Target, a DUF3383 domain-containing protein from Enterobacteriaceae: MLCRRTFIDQVWINANLVIAYANLLTNNQSYPFNQNGYGAIQAATIDVANQALTFGAIQKGVVLDNAQIRIVNNTVGKDISATLYSEGWYLYIPTQTGAARLERQLQGAIFYWVDGGLIQSIAMSSTAIL

Starting design, a 91-residue minibinder: NEIEEQFIFDFDDDDDDEELRELYKRFMEALQKGDFKKAIELLKKIPKELLSSSKAEKRQDKIAKVLQNAVNALLYYIKKLKINNKVLINQ

Backbone model:
Amino acid sequence: MLCRRTFIDQVWINANLVIAYANLLTNNQSYPFNQNGYGAIQAATIDVANQALTFGAIQKGVVLDNAQIRIVNNTVGKDISATLYSEGWYLYIPTQTGAARLERQLQGAIFYWVDGGLIQSIAMSSTAIL
Amino acid sequence: NEIEEQFIFDFDDDDDDEELRELYKRFMEALQKGDFKKAIELLKKIPKELLSSSKAEKRQDKIAKVLQNAVNALLYYIKKLKINNKVLINQ
Repeated sequence: MLCRRTFIDQVWINANLVIAYANLLTNNQSYPFNQNGYGAIQAATIDVANQALTFGAIQKGVVLDNAQIRIVNNTVGKDISATLYSEGWYLYIPTQTGAARLERQLQGAIFYWVDGGLIQSIAMSSTAIL
Repeated sequence: NEIEEQFIFDFDDDDDDEELRELYKRFMEALQKGDFKKAIELLKKIPKELLSSSKAEKRQDKIAKVLQNAVNALLYYIKKLKINNKVLINQ
């Protein structure tokens, strides 16, 4: 387990997620965070995850600790262990409240990925006001 | 509408990272002007610098700090100009 490498990868992933999200907000005013807008966040996250897989910040095929998997599954509300093994990452977007949708907000989202034999995560939240 | 002091990054004068220093300067200038499209285009280059320097740990650490500063600055200016966006690091 390399704390230094995991830190560098997290900095990279966080930056690219923020960049992707900011790009959606600044380049497309008709791109609100409503039912259709959450799909755009999912698509942008796939692009970031694919780049991270390419240079090795995310690893596939890693057998993970059952205690870690249990905690993550409890948060997500279903078993995502097979997805983490096969894909190396998972984007959790919980059901958004009517208030969050009306305010064009993304609340409680978490990006999970495997690096250094451990499940890493970044909590994501936003408010889009134009 | 000056660059906030908290986002001024102190590049060492003896440092040979002139390209990174200029990139960060142009990024901060774009943020100051509210040109977020330009700022994001410049910001995209910094993560690429992080990858290309993987062999030099001290340089990699510097680039990571610059990138964290740049990300924080982008989020601050987006919020200041009516866009509330956050990506929270949970580690």

The site was a largely helical face of the target, with Arg4 at one end and a mostly nonpolar strip running through Ile8, Val11, Trp12, Ala15, Val18, Ile19 and Ala22. Binder helices 2 and 3 lay against it. All structures were modeled rather than measured, so every effect on binding is a prediction. Each round mutated the best binder so far, termed the reference.

In round 1, Ile40Met + Glu57Asn + Asn85His was predicted to make the binder hold the target less tightly. Met40 kept the isoleucine's contacts with target Ala22, Asn23 and Thr26, and His85, in a loop, only grazed the target. Asn57 hydrogen-bonded to target Arg4 but could not replace the glutamate's salt bridge, a plausible source of the loss.

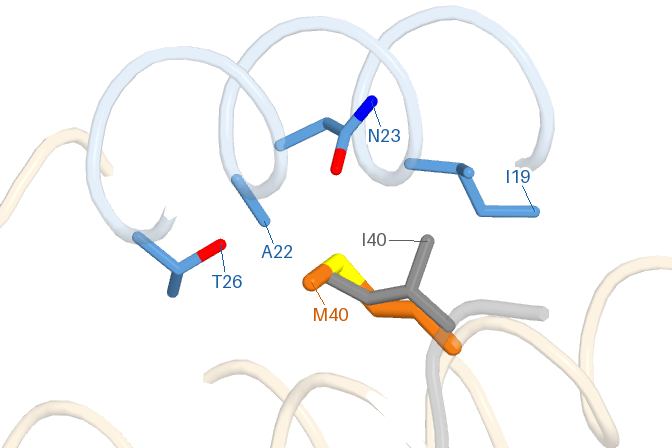
Ile40Met beside target Ile19, Ala22, Asn23 and Thr26, with the old side chain gray, the new one orange and target residues blue. The close-ups each come from a single predicted structure, whose polar contacts are dashed; only those that persist from model to model count as bonds in the text.

For round 2's Ile40Val + Leu67Met + Leu88Val variant, predicted affinity fell sharply. The shorter Val40 lost target Thr26 and only brushed Ala22 and Asn23, while Met67 still met target Val11 and Ala15. The binder shifted, and new backbone hydrogen bonds from Val88 to target Ser125 and Ser126 apparently did not compensate.

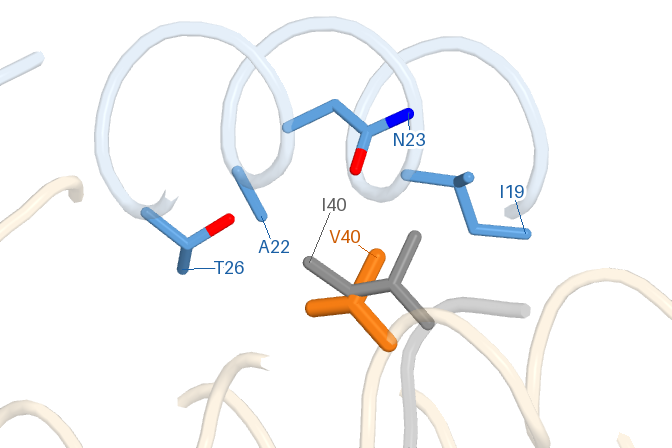
Ile40Val with target Ile19, Ala22, Asn23 and Thr26.

Round 3 compared Ser54Arg + Leu75Thr + Lys79Arg with the reference, and modeled binding was stronger. Neither arginine made a steady contact, and Thr75 largely gave up the leucine's packing against target Val18. The binder moved, and its Lys86 gained a salt bridge to target Glu103, but the mutated residues' own contacts did not explain the gain. This variant became the reference.

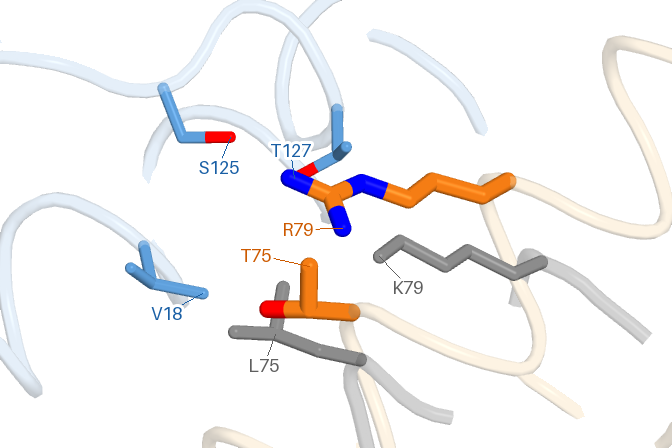
Leu75Thr and Lys79Arg with target Val18, Ser125 and Thr127.

In round 4, Pro47Asn + Leu51Val + Val71Ala left the binder expected to stick about as well as before. Asn47 hydrogen-bonded to target Asn16, which the proline had rested against. Val51 kept target Phe55 but lost Trp12, and Ala71 still touched target Ala15 and Val18. New contacts from binder Leu74 and Arg79 may have offset the smaller side chains. The reference was retained.

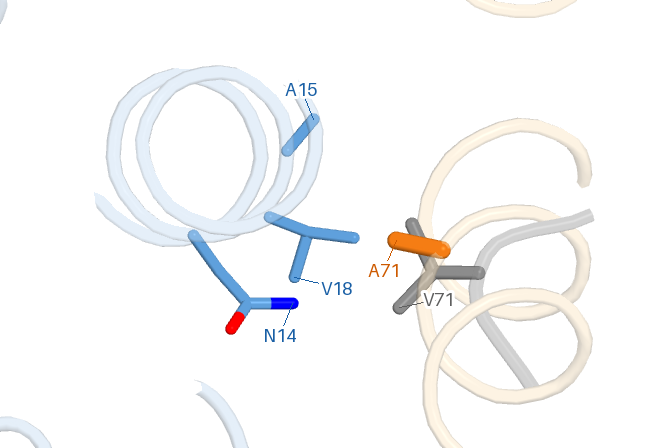
Val71Ala with target Asn14, Ala15 and Val18.

With Glu57Gln + Asp61Ser + Lys82Glu in round 5, computed affinity dropped steeply. Gln57 and Ser61 still contacted target Arg4, but both salt bridges were gone. Glu82 also lost the lysine's hydrogen bond to the backbone of Leu130, the last residue of the target chain. Either loss could have contributed.

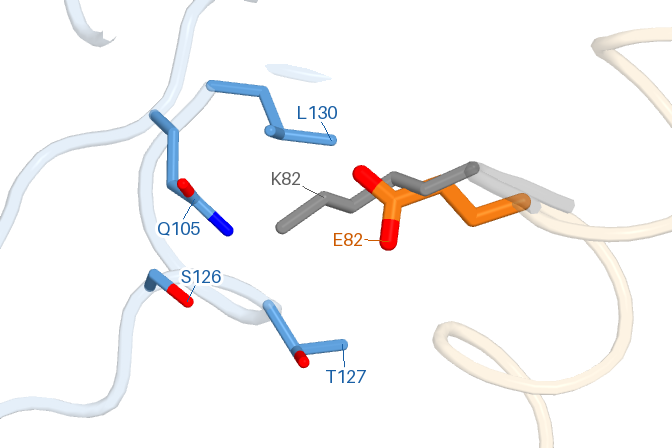
Lys82Glu with target Gln105, Ser126, Thr127 and Leu130.

Against the reference, round 6's Lys44Met + Glu57Asp + Arg79Ser was predicted to be much weaker. Met44 preserved the contact with target Ile19, and position 79 remained unengaged. Asp57 kept the negative charge but formed no salt bridge with target Arg4, suggesting that reach mattered too. The binder also shifted, and its Lys86 parted from target Glu103.

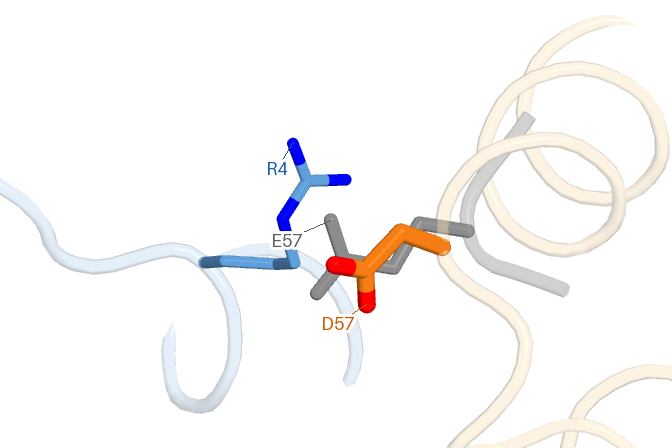
Glu57Asp with target Arg4.

In round 7, Ile40Glu + Leu51Ile + Gln60His made the binder far less sticky in the model. No reliable bound arrangement emerged, so new contacts could not be read. A charge where Ile40 had packed against target Ala22, Asn23 and Thr26 may have been costly. However, Leu51 had covered target Trp12 and Phe55, and Gln60 had hydrogen-bonded to target Arg4, so the cause remained open.

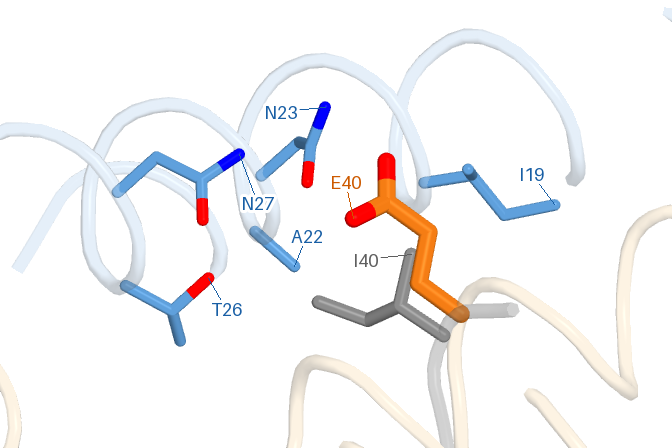
Ile40Glu, laid onto the reference pose, with target Ile19, Ala22, Asn23, Thr26 and Asn27.

For Leu51Ser + Glu57Gln + Leu67Ile in round 8, expected affinity declined greatly. Small, polar Ser51 lost target Trp12, Gln57 lost the salt bridge to target Arg4, and Ile67 kept target Val11 but not Ala15. Binder Pro47 also left target Asn16. The damage was probably shared between charge pairing and packing.

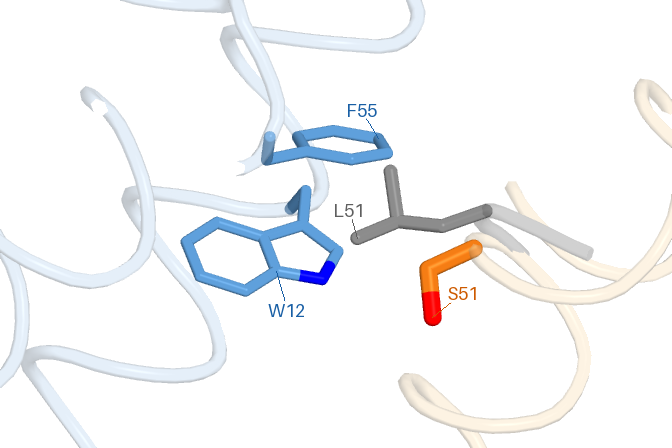
Leu51Ser with target Trp12 and Phe55.

Round 9 set Arg21Glu + Leu51Val + Arg79Lys against the reference, and predicted binding was about equivalent. Positions 21 and 79 had no steady contact before or after. Val51 reached both target Trp12 and Phe55, suggesting that a smaller hydrophobic residue could serve this aromatic patch. The reference stayed unchanged.

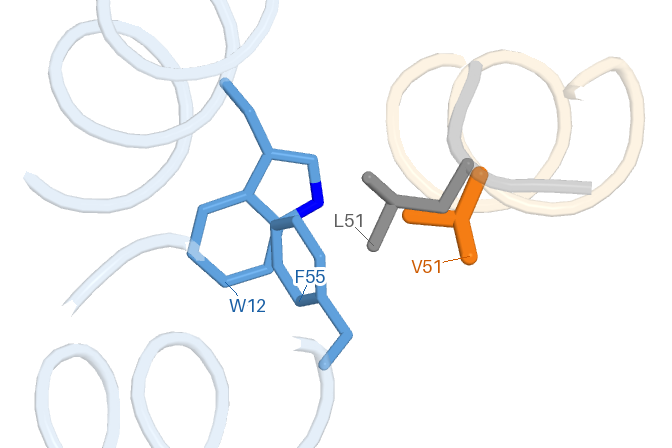
Leu51Val with target Trp12 and Phe55.

In round 10, Leu51Arg + Leu67Ile + Arg79Tyr loosened the binder's predicted grip. Arg51 still lay against target Trp12 and Phe55, presumably through its aliphatic stem, and Tyr79 made only glancing contacts. Ile67 again lost target Ala15, perhaps because it branches closer to the backbone than leucine. Binder Ile78 gained target Ala128, but binder Pro47 and Lys86 lost their partners.

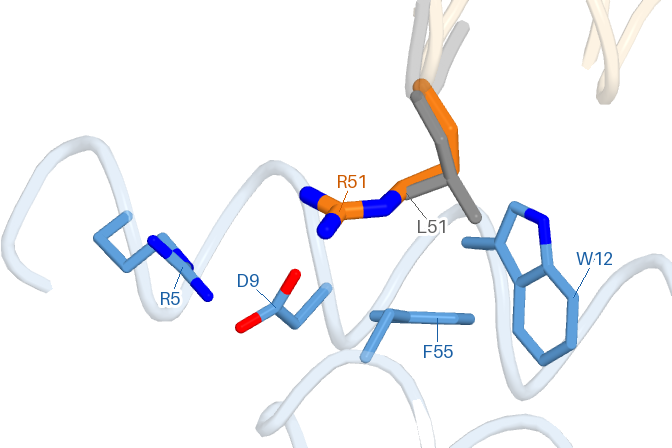
Leu51Arg with target Arg5, Asp9, Trp12 and Phe55.

For round 11's Pro47Tyr + Asp61Leu + Leu67Phe variant, modeled affinity fell a long way. The binder could not be placed with confidence. Leu61 could not reproduce the salt bridge to target Arg4. The aromatic rings may also have crowded the places where Pro47 had met target Asn16 and Leu67 had met target Val11 and Ala15.

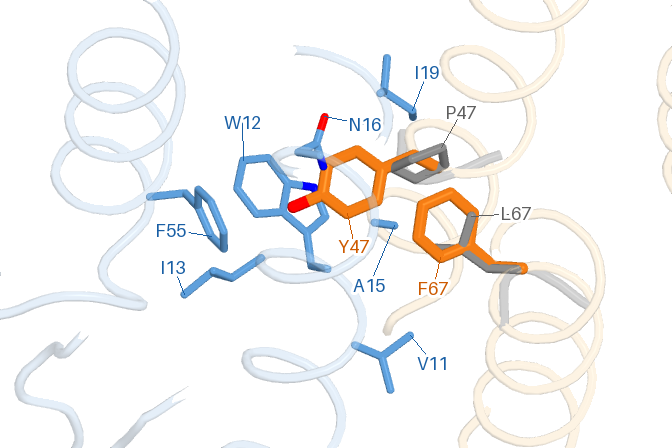
Pro47Tyr and Leu67Phe, laid onto the reference pose, with target Val11, Trp12, Ala15 and Asn16.

Relative to the reference, Leu43Gly + Leu50Glu + Leu74Asp in round 12 was computed to be far weaker. Here too the bound position was uncertain. The leucines had covered target Ile19, Ile8 with Trp12, and Ala22, respectively. Removing one side chain and charging the others probably spoiled the fit to the nonpolar strip, and glycine may have destabilized helix 2.

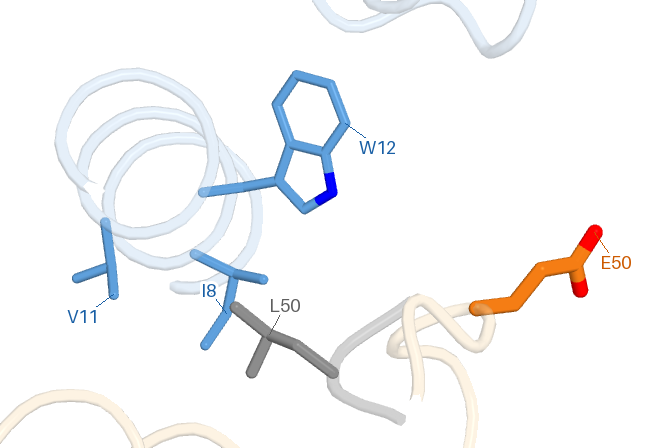
Leu50Glu, laid onto the reference pose, with target Ile8, Val11 and Trp12.

In round 13, Glu29Lys + Arg79Lys + Ile83Lys was predicted to leave the binder sticking much as before. None of the original residues had a steady target contact, and of the replacements only Lys79 skimmed target Ala128. Their place outside the main interface likely explained the tolerance. The mutations were not kept.

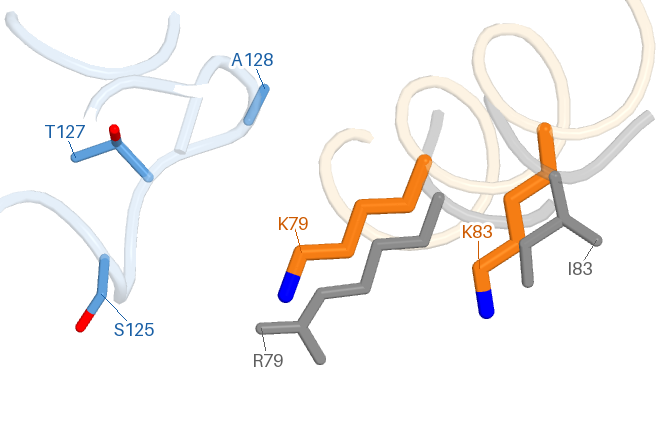
Arg79Lys and Ile83Lys with target Ser125, Thr127 and Ala128.

With Gln60Ser + Val71His + Arg79Asn in round 14, predicted affinity decreased substantially. Ser60 kept a hydrogen bond to target Arg4 but lost Ile8, and Asn79 just reached target Thr127. His71 kept target Val18 but lost Ala15, suggesting that the ring was too bulky for that spot. The binder shifted, and its Leu51 left target Trp12, although its Arg54 gained a salt bridge to target Asp9.

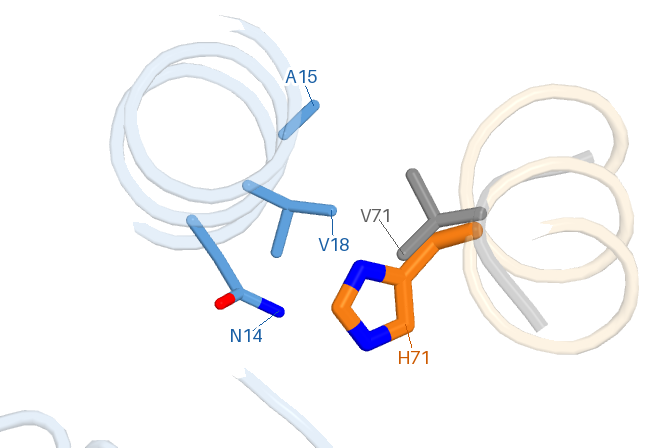
Val71His with target Asn14, Ala15 and Val18.

Round 15 compared Asp61Gln + Ile78Val + Arg79Lys with the reference, and expected binding was much weaker. Gln61 touched target Arg4 without a salt bridge, and binder Gln60 lost its hydrogen bond to the same residue. Val78 and Lys79 gained contacts with target Leu130, and Lys79 bonded to the backbone of target Thr127. These peripheral gains apparently did not repay the losses at target Arg4.

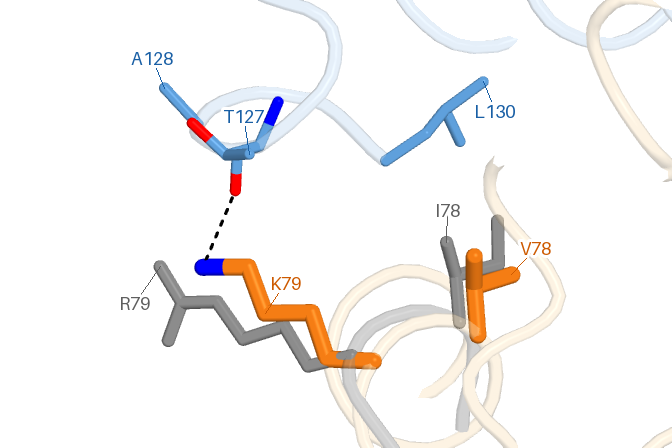
Ile78Val and Arg79Lys, with the old binder laid onto the new pose, beside target Thr127, Ala128 and Leu130.

In round 16, Gln60Glu + Val71Ala + Ile78Met was predicted to make the binder hold the target more tightly. Glu60 replaced a hydrogen bond with salt bridges to target Arg4 and Arg5 while keeping Ile8. Met78 settled against target Ala22 and Leu25, which the isoleucine had scarcely reached, and Ala71 kept target Ala15 but released Val18. Elsewhere, binder Lys37 met target Thr26, Pro47 met target Trp12 and Arg54 paired with target Asp9, while Lys86 left target Glu103. Better charge pairing and packing probably both helped, though no mutation was isolated. This variant became the reference.

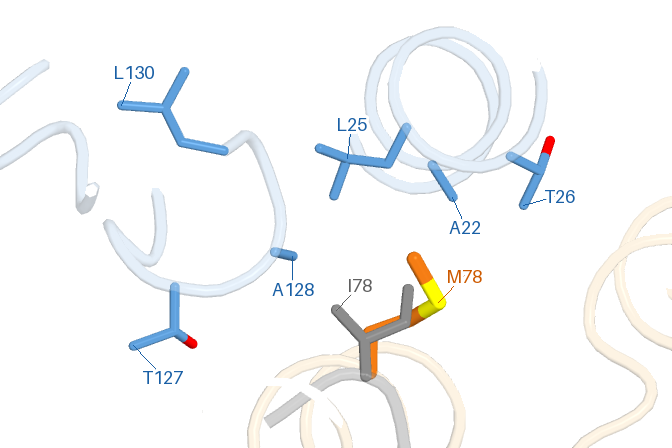
Ile78Met with target Ala22, Leu25, Thr26 and Leu130.

The best design combined Ser54Arg + Gln60Glu + Val71Ala + Leu75Thr + Ile78Met + Lys79Arg. It was predicted to bind far more strongly than the starting design, with a confidently modeled interface.

Final design: NEIEEQFIFDFDDDDDDEELRELYKRFMEALQKGDFKKAIELLKKIPKELLSSRKAEKREDKIAKVLQNAANALTYYMRKLKINNKVLINQ

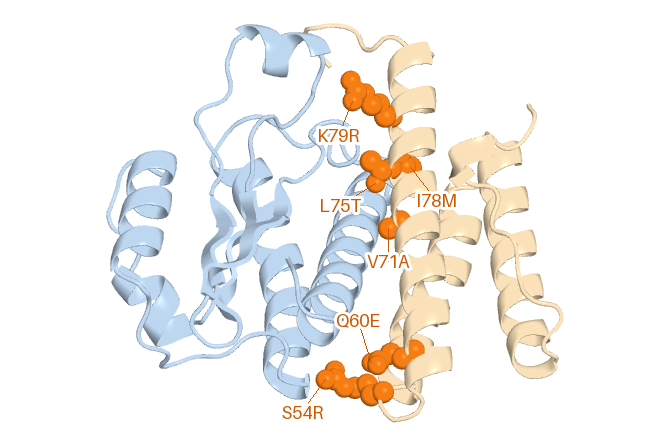
The final complex, with the target pale blue, the binder pale orange and side chains that differ from the start as orange spheres.

For this target, the predictions favored an acidic cluster of binder Glu57, Glu60 and Asp61 facing target Arg4 and Arg5. Every variant that replaced Glu57 or Asp61 fared worse, even with aspartate at 57, although each carried other mutations. Along the nonpolar strip, the predictions favored binder Ile40 and leucines at 43, 50, 67 and 74, with leucine or valine at 51 against target Trp12 and Phe55. A small residue suited position 71, opposite target Ala15, and the longer methionine suited 78, beside target Ala22 and Leu25. At the edges, binder Arg54 paired with target Asp9 and binder Lys82 bonded to the backbone of target Arg104 and Leu130, while position 79 accepted lysine or arginine. The changes to avoid, as far as combined mutations could show, were removing acids near target Arg4, putting charges into the nonpolar strip, and placing bulky rings at binder positions 47, 67 or 71.